The starting design is a 63-residue helical minibinder, and its target is a translation initiation factor eIF-2B subunit gamma-like protein from Anthozoa, or possibly one domain of it.

Target: MMIPKLLPTLSTKKELVHPLANVKKSQVGSDSMVGEGCNISEKVSIKKSIIGKHVTIGDKVKITNSVIMDHVSIKDGCNITGSVICNNALINENSTVKDCQVGESHTIPEGSDVKGEAFTKGHMNI

Starting design: SYRDNLIKQLNALIQYPIVSVIKSQLKNMKKFAEKHGYTELLKDPEIKEKMEILEKYIKEAEQ

Here is the predicted structure of the unmutated complex.
Amino acid sequence: MMIPKLLPTLSTKKELVHPLANVKKSQVGSDSMVGEGCNISEKVSIKKSIIGKHVTIGDKVKITNSVIMDHVSIKDGCNITGSVICNNALINENSTVKDCQVGESHTIPEGSDVKGEAFTKGHMNI
Amino acid sequence: SYRDNLIKQLNALIQYPIVSVIKSQLKNMKKFAEKHGYTELLKDPEIKEKMEILEKYIKEAEQ
């Protein structure tokens, strides 16, 4: 007699913080994942978020309920909530990004306060 | 394109499936599409298929 398998996809769950990520695990909350080759500085909080590969995160950054894709650079003092930051995007210092989609290779200027926007490099195409 | 960004977002959620993240991201994706008039993209066959995969994962994870 076999006990019914409850959740087969949960049995394949990978390490949430990649061993090759440069991050203090205390900075990464439950329900978050950090990919290979990330470099995450001091006083960073990551919750309910997926961090891709080779992401650089500066000091005093808060990331919540967001998907940060590969090769993203997030400078010091940023607050990112409910957002999707696509490959190679740059978020400059002291920016607040809430409920936005930041397109591939797009740059958010220093000190930005943006909410509910979609950004693409060179044009706003859908 | 926005379509390409949606597919990349969905693929990341499938690759690293965390129930709480998937639930919040799908909710936000639908809300964002309604706000900006992009709800037709949610009917795209590839996007619809990936969203169904994630919804099935959530259902199974919460049983």

The binder's first two helices and the loop between them lie across the target's short strands and turns, while its fourth helix reaches the target's N-terminal segment. All structures and binding outcomes here come from computation rather than measurement.

Each trial mutates the reference, meaning the best design so far. Target residues are always marked as such; all others belong to the binder.

## Trial 1

Gln25, in helix 2, hydrogen-bonds to the backbone of target Asn65 and rests against target Val67. What does p.Gln25Leu do?

Prediction: Affinity falls sharply, and no reliable binding pose emerges. Leucine's side chain cannot form hydrogen bonds, so the lost link to the target backbone is a likely cause.

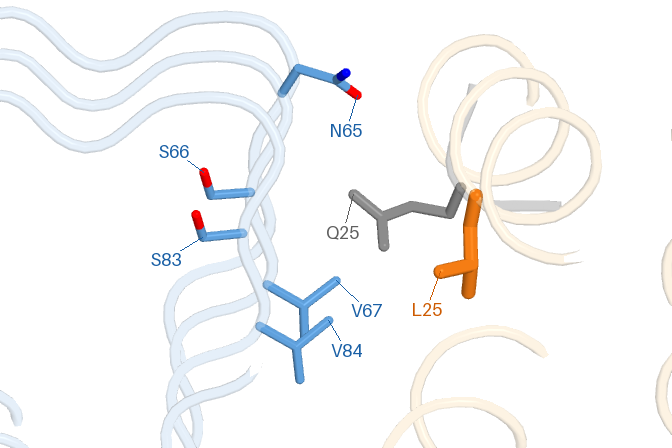
The p.Gln25Leu variant is overlaid on the earlier pose near target Asn65 and Val67, with the old side chain gray, the new one orange and target residues blue. Here and below, any dashes link polar atoms that lie close in one sampled model; the text goes by what most predictions agree on, which may be fewer bonds.

## Trial 2

Ala61, in helix 4, has no lasting target contact. What happens when it changes along with Gln25, in p.Gln25Leu/p.Ala61Gln?

Prediction: Again, predicted affinity falls steeply and the pose is uncertain. The leucine did this alone, so it probably accounts for the result.

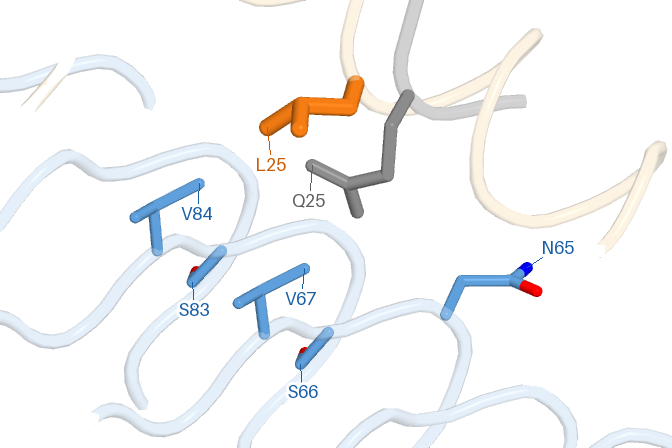
Here p.Gln25Leu appears with target Asn65, Val67 and Ser83.

## Trial 3

Ser20, in helix 2, hydrogen-bonds to target Asp31; the terminal Gln63 has no stable contact. How does p.Ser20Arg/p.Gln63Asp fare?

Prediction: Affinity falls. Arg20 forms a salt bridge with target Asp31, Tyr57 gains contact with target Leu7, and Asp63 stays free. These contacts do not explain the decline, and neither mutation is tested alone.

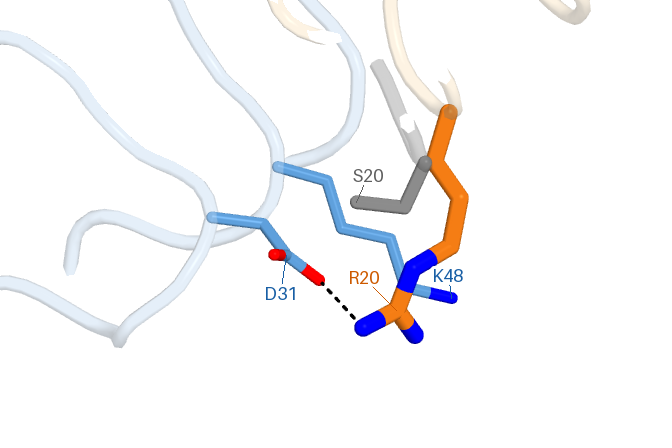
Target Asp31 and Lys48 are drawn beside p.Ser20Arg.

## Trial 4

Phe32, in helix 2, lies against target Gln101 and Ala118. What follows from p.Phe32Ile?

Prediction: Affinity rises, and this becomes the reference. Ile32 meets target Cys100, while Gln25 and Asn28 gain hydrogen bonds to the backbone of target Ser83 and Gly82, respectively. Ser24 trades its hydrogen bond to target Asn65 for packing. The smaller side chain may let the helix sit closer.

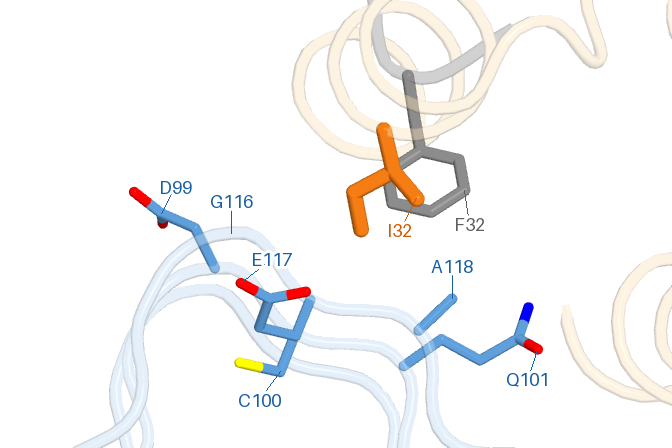
The p.Phe32Ile site is shown with target Cys100, Gln101 and Ala118.

## Trial 5

In helix 1, Lys8 touches target Met69 and forms a salt bridge with target Glu104, and Gln9 contacts target Val84. The loop's Pro17 grazes target Leu7; Leu41, in helix 3, has no stable contact. What of p.Lys8Arg/p.Gln9Lys/p.Pro17Glu/p.Leu41Pro?

Prediction: A large fall in affinity comes with no dependable pose. Proline may disrupt helix 3, but the four mutations cannot be separated.

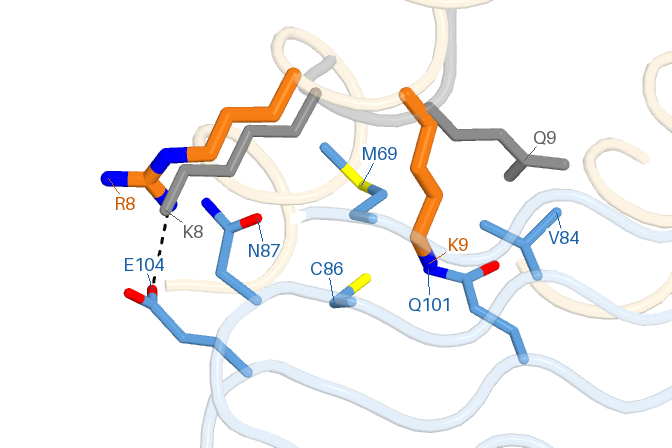
Target Met69, Val84 and Glu104 accompany p.Lys8Arg and p.Gln9Lys.

## Trial 6

His36, in helix 2, hydrogen-bonds to the backbone of target Gly116. How does p.His36Asn compare?

Prediction: Affinity rises, giving a new reference. Asn36 bonds to the backbone of both target Gly116 and Ala118 and nestles against target Glu117 and Ala118. Lys35 moves its backbone bond from target Gly116 to target Lys115 and loses a salt bridge with target Glu117. A compact amide, able to donate and accept hydrogen bonds, seems to suit this stretch of backbone.

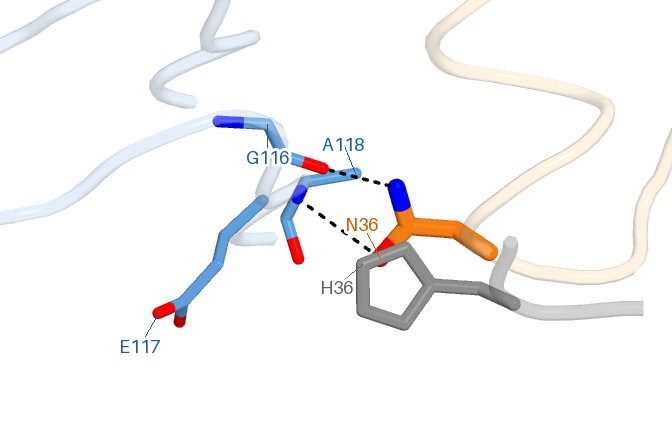
This view shows p.His36Asn with target Gly116, Glu117 and Ala118.

## Trial 7

Gln25 now bonds to the backbone of target Asn65 and Ser83, still touching target Val67. What is the effect of p.Gln25His?

Prediction: Affinity falls a long way. His25 rests on target Val84 without either backbone bond, and contacts with target Gln101 rearrange. Histidine is polar, but its ring probably cannot match glutamine's reach and geometry.

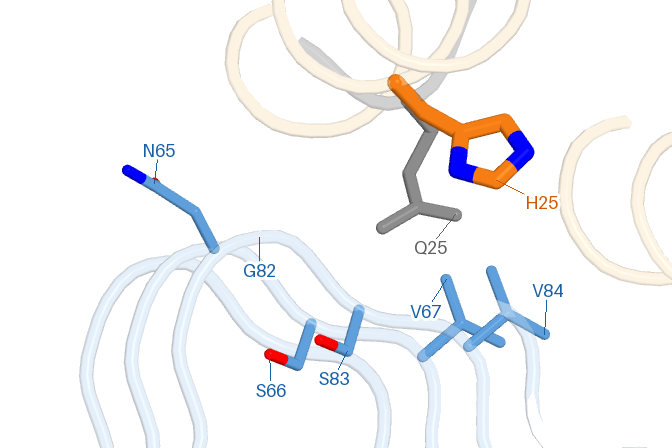
Target Asn65, Ser83 and Val84 surround p.Gln25His.

## Trial 8

In helix 1, Ile14 only brushes target Ile3 and Pro4, and Gln15 has no lasting contact. What does p.Ile14Val/p.Gln15Val bring?

Prediction: Affinity falls heavily. Val14 meets target Leu7 and Val15 stays clear of the target, which leaves the loss unexplained. Valine favors helices poorly, so two in a row might unsettle this one.

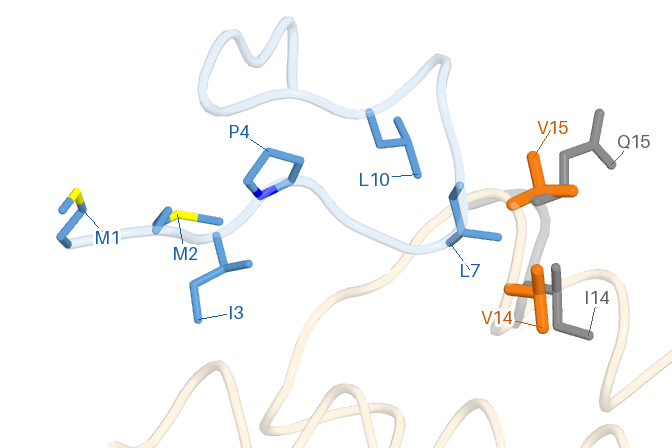
Both p.Ile14Val and p.Gln15Val are drawn with target Ile3, Pro4 and Leu7.

## Trial 9

Pro17 now rests on target Pro8, and Gln25 retains its backbone bonds. How does p.Pro17His/p.Gln25Met perform?

Prediction: The fall in affinity is large. His17 skims target Leu10. Met25 contacts target Ser66, Val67 and Gly82 but loses the hydrogen bonds, suggesting that packing cannot replace them, although His17 may contribute.

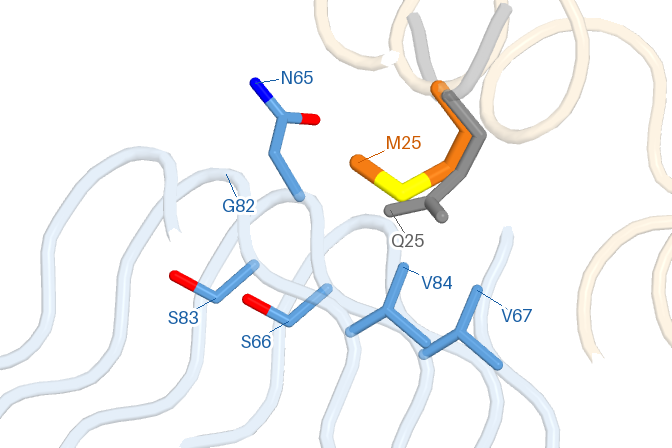
Here p.Gln25Met is seen with target Ser66, Val67 and Gly82.

## Trial 10

Tyr57, in helix 4, lies against target Pro8 and hydrogen-bonds to the backbone of target Leu10. What happens with p.Tyr57Lys?

Prediction: Affinity falls sharply. Lys57 finds no stable partner, the binder shifts, and Gln25 and Asn28 lose bonds to target Ser83 and Asp99, respectively. An aromatic ring may brace the binder against this largely nonpolar segment in a way that a flexible, charged chain cannot.

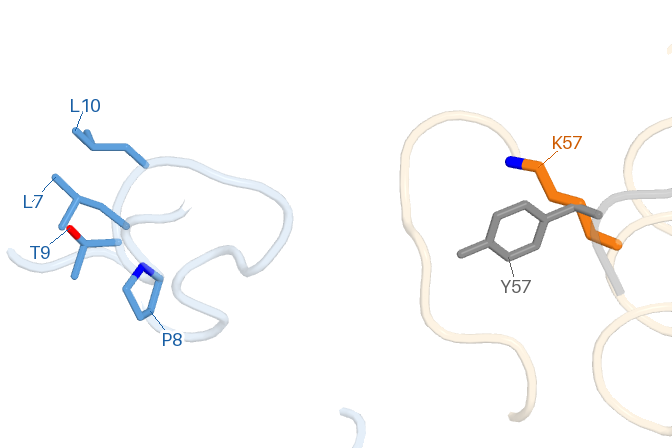
Target Leu7, Pro8, Thr9 and Leu10 are shown beside p.Tyr57Lys.

## Trial 11

Tyr16, in the loop after helix 1, covers target Met33 and Ile50. What comes of removing its hydroxyl with p.Tyr16Phe?

Prediction: Affinity falls. Phe16 keeps the same partners, and Lys31 even gains a salt bridge with target Asp99. The hydroxyl appears to matter, though the contacts do not reveal why.

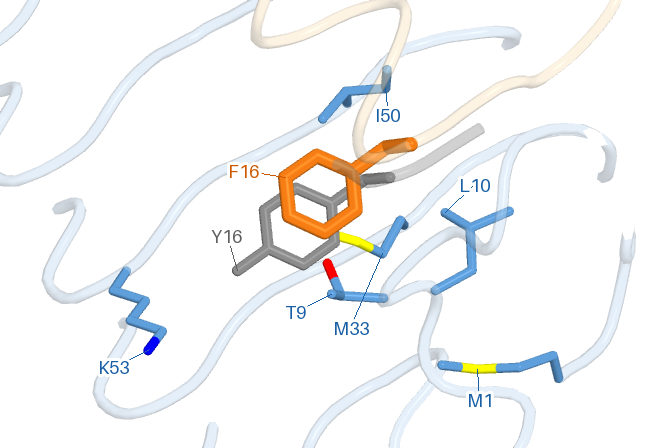
The p.Tyr16Phe site appears with target Met33 and Ile50.

## Trial 12

Tyr2, in helix 1, contacts target Ala118 and Thr120; Val21, in helix 2, contacts target Lys48 and Ile50. Where does p.Tyr2Arg/p.Val21Leu lead?

Prediction: Affinity holds about level, and the reference stays. Arg2 makes only glancing contacts, Leu21 spreads over target Ser49, Ile50, Asn65 and Ser66, and Ser20 loses its bond to target Asp31. Gains and losses may cancel.

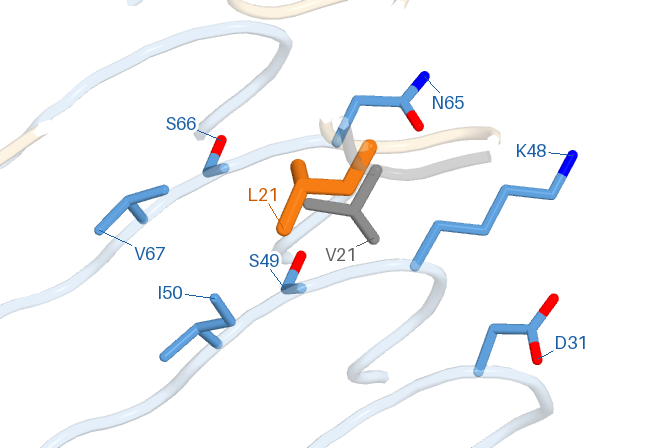
Target Lys48, Ser49, Ile50, Asn65 and Ser66 are drawn around p.Val21Leu.

## Trial 13

Ile14 grazes target Ile3 and Pro4. Lys35, in helix 2, bonds to the backbone of target Lys115 and touches target Gly116. How does p.Ile14Ser/p.Lys35Val turn out?

Prediction: Affinity falls steeply. Ser14 loses contact, Val35 scarcely reaches target Gly116, and the bonds to target Ser83 and Asp99 from Gln25 and Asn28 disappear. Losing lysine's reach or isoleucine's nonpolar bulk could be responsible.

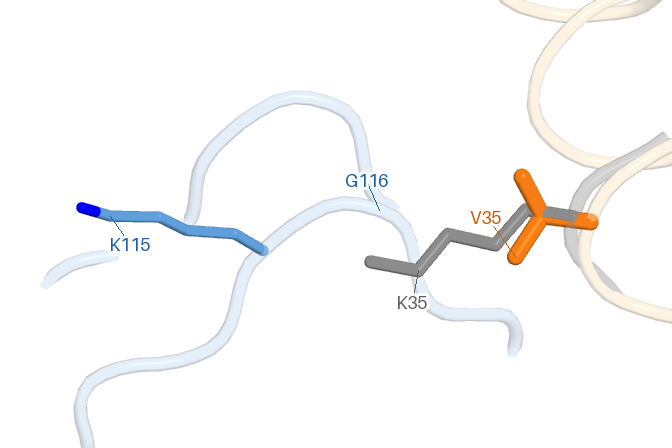
This close-up shows p.Lys35Val with target Lys115 and Gly116.

## Trial 14

Ala12, in helix 1, is in faint contact with target Val67 and Met69, while Gln15 remains free. What does p.Ala12Val/p.Gln15Glu do?

Prediction: Affinity rises, and both mutations enter the reference. Val12 settles against target Ile50, Val67 and Met69; Glu15 has no stable partner. Better filling of this hydrophobic patch is the likelier cause, though it is not isolated.

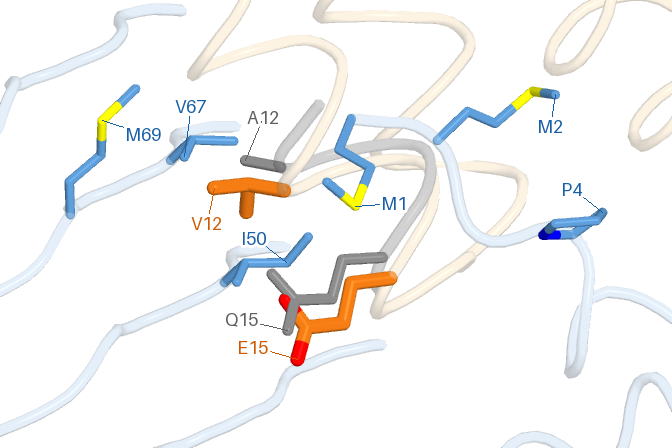
Target Ile50, Val67 and Met69 appear with p.Ala12Val and p.Gln15Glu.

## Trial 15

In the updated reference, Gln25 still bonds to the backbone of target Asn65 and Ser83. How does p.Gln25His fare here?

Prediction: Once more, affinity falls sharply. His25 only brushes target Val67 and Val84, the pose moves, and Asn28 and Lys35 lose hydrogen bonds. Glutamine's bonds may help position the whole helix.

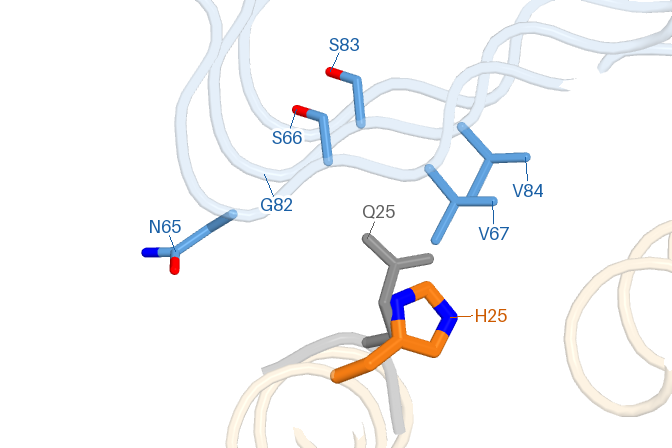
Here p.Gln25His is drawn with target Asn65, Val67, Ser83 and Val84.

## Trial 16

Leu6, in helix 1, lightly touches target Gln101. What happens when it changes together with the backbone-bonded Gln25, in p.Leu6Val/p.Gln25His?

Prediction: Affinity takes a large fall. Val6 loses contact, His25 lies on target Val84, and the binder shifts, separating Val12 from target Val67. Histidine alone is probably enough to explain this.

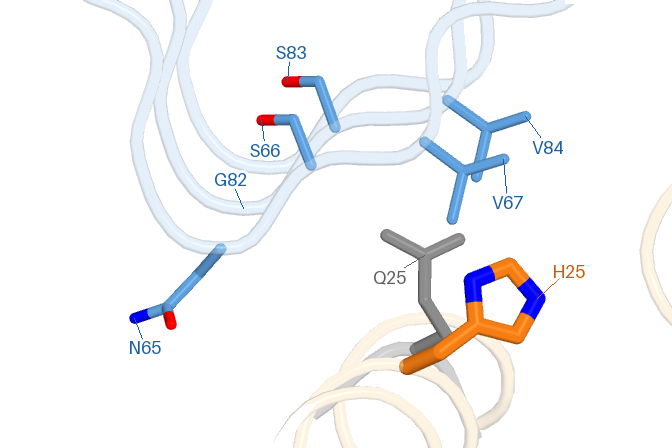
The p.Gln25His site is viewed with target Val67 and Val84.

## Trial 17

In helix 1, Asn5 contacts target Cys86 and Gln101, and Gln9 contacts target Val84. Ser24, in helix 2, touches target Asn65, and Tyr57 now rests on target Leu7. What follows from p.Asn5Asp/p.Gln9Asn/p.Ser24Val/p.Tyr57Phe?

Prediction: Affinity rises, and all four are carried forward. Asp5 contacts target Cys86 and Gly103 and bonds to the backbone of target Glu104, despite the nearby like charge. Asn9 and Val24 keep their predecessors' partners, and Phe57 meets target Pro8. The new backbone bond may help, but no single mutation can take the credit.

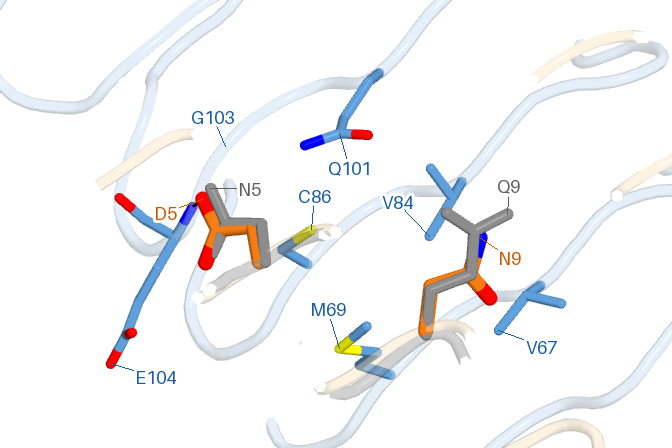
Target Val84, Cys86, Gly103 and Glu104 are shown with p.Asn5Asp and p.Gln9Asn.

## Trial 18

Lys8 touches target Met69 and pairs with target Glu104; Glu60, in helix 4, has no lasting contact. What is the effect of p.Lys8Glu/p.Glu60Asp?

Prediction: Affinity is essentially unchanged, so the reference stands. Glu8 keeps target Met69 but loses the salt bridge, Asp60 stays free, and Phe57 leaves target Pro8. The bridge seems to contribute little.

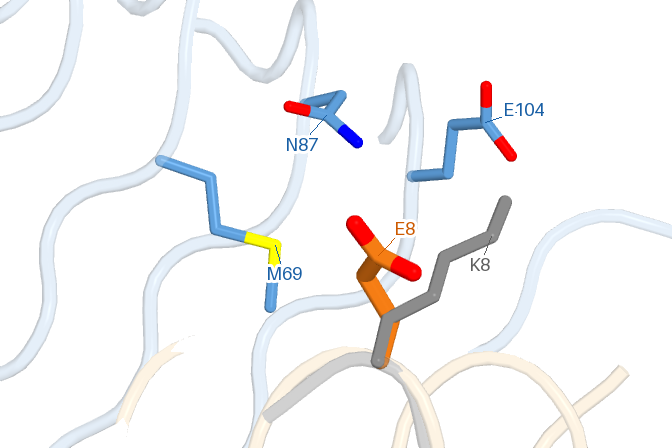
This view places p.Lys8Glu beside target Met69 and Glu104.

## Trial 19

Pro17 has no stable target contact in the current reference. What does p.Pro17Leu change?

Prediction: Affinity stays about the same, and the mutation is not kept. Leu17 just grazes target Pro8, while Ile18 swaps target Ser32 for target Ile50. This loop position appears to offer little extra packing.

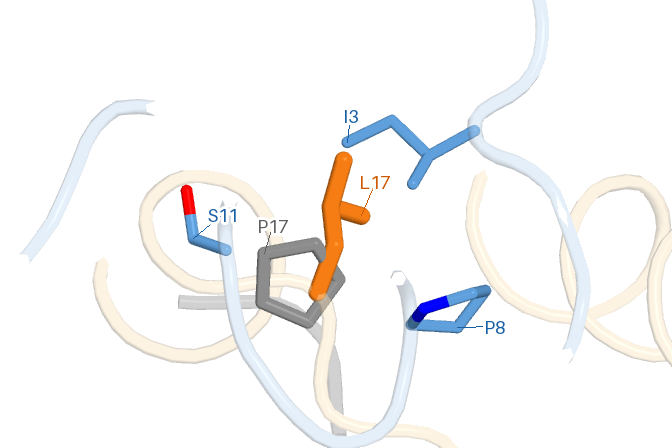
Target Ile3, Pro8 and Ser11 are drawn with p.Pro17Leu.

## The overall best design

The design from trial 17 is the best overall, with a confidently modelled interface and a predicted affinity far above the start. It carries p.Asn5Asp/p.Gln9Asn/p.Ala12Val/p.Gln15Glu/p.Ser24Val/p.Phe32Ile/p.His36Asn/p.Tyr57Phe.

Final design: SYRDDLIKNLNVLIEYPIVSVIKVQLKNMKKIAEKNGYTELLKDPEIKEKMEILEKFIKEAEQ

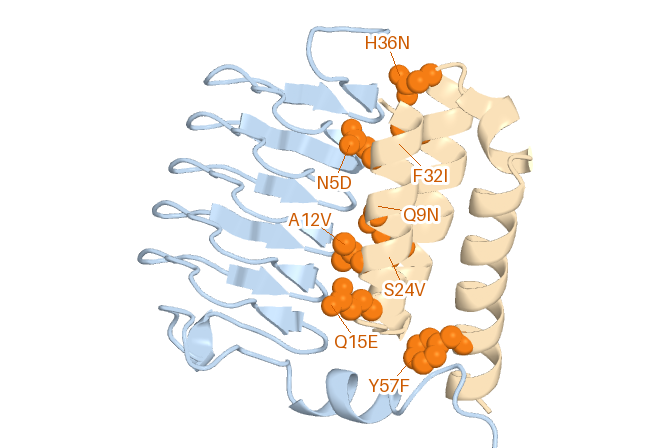
The final complex shows the target in pale blue and the binder in pale orange, with side chains that differ from the start as orange spheres.

## What this target wants

The predictions favor helix 2 side chains that hydrogen-bond to the target's backbone. Gln25, reaching target Asn65 and Ser83, is the clearest case: every variant with leucine, methionine or histidine there fares far worse. Asn36 suits target Gly116 and Ala118 better than histidine does, and isoleucine is preferred to phenylalanine at position 32. Asn28 and Lys35 add further backbone bonds, though neither is tested alone.

They also favor nonpolar cover for target Met33, Ile50, Val67 and Met69, supplied by Val12, Val21 and Tyr16, with tyrosine preferred to phenylalanine. Position 57 does best with an aromatic ring near target Pro8, and lysine there is best avoided. Ile14 is worth keeping, since both variants that replace it fare badly, although each has a second mutation.

Salt bridges are a poor guide in these models: the variant gaining one at position 20 loses predicted affinity, while the variant losing one at position 8 holds level. The predictions instead reward snug hydrophobic packing and precisely placed bonds to the target's backbone.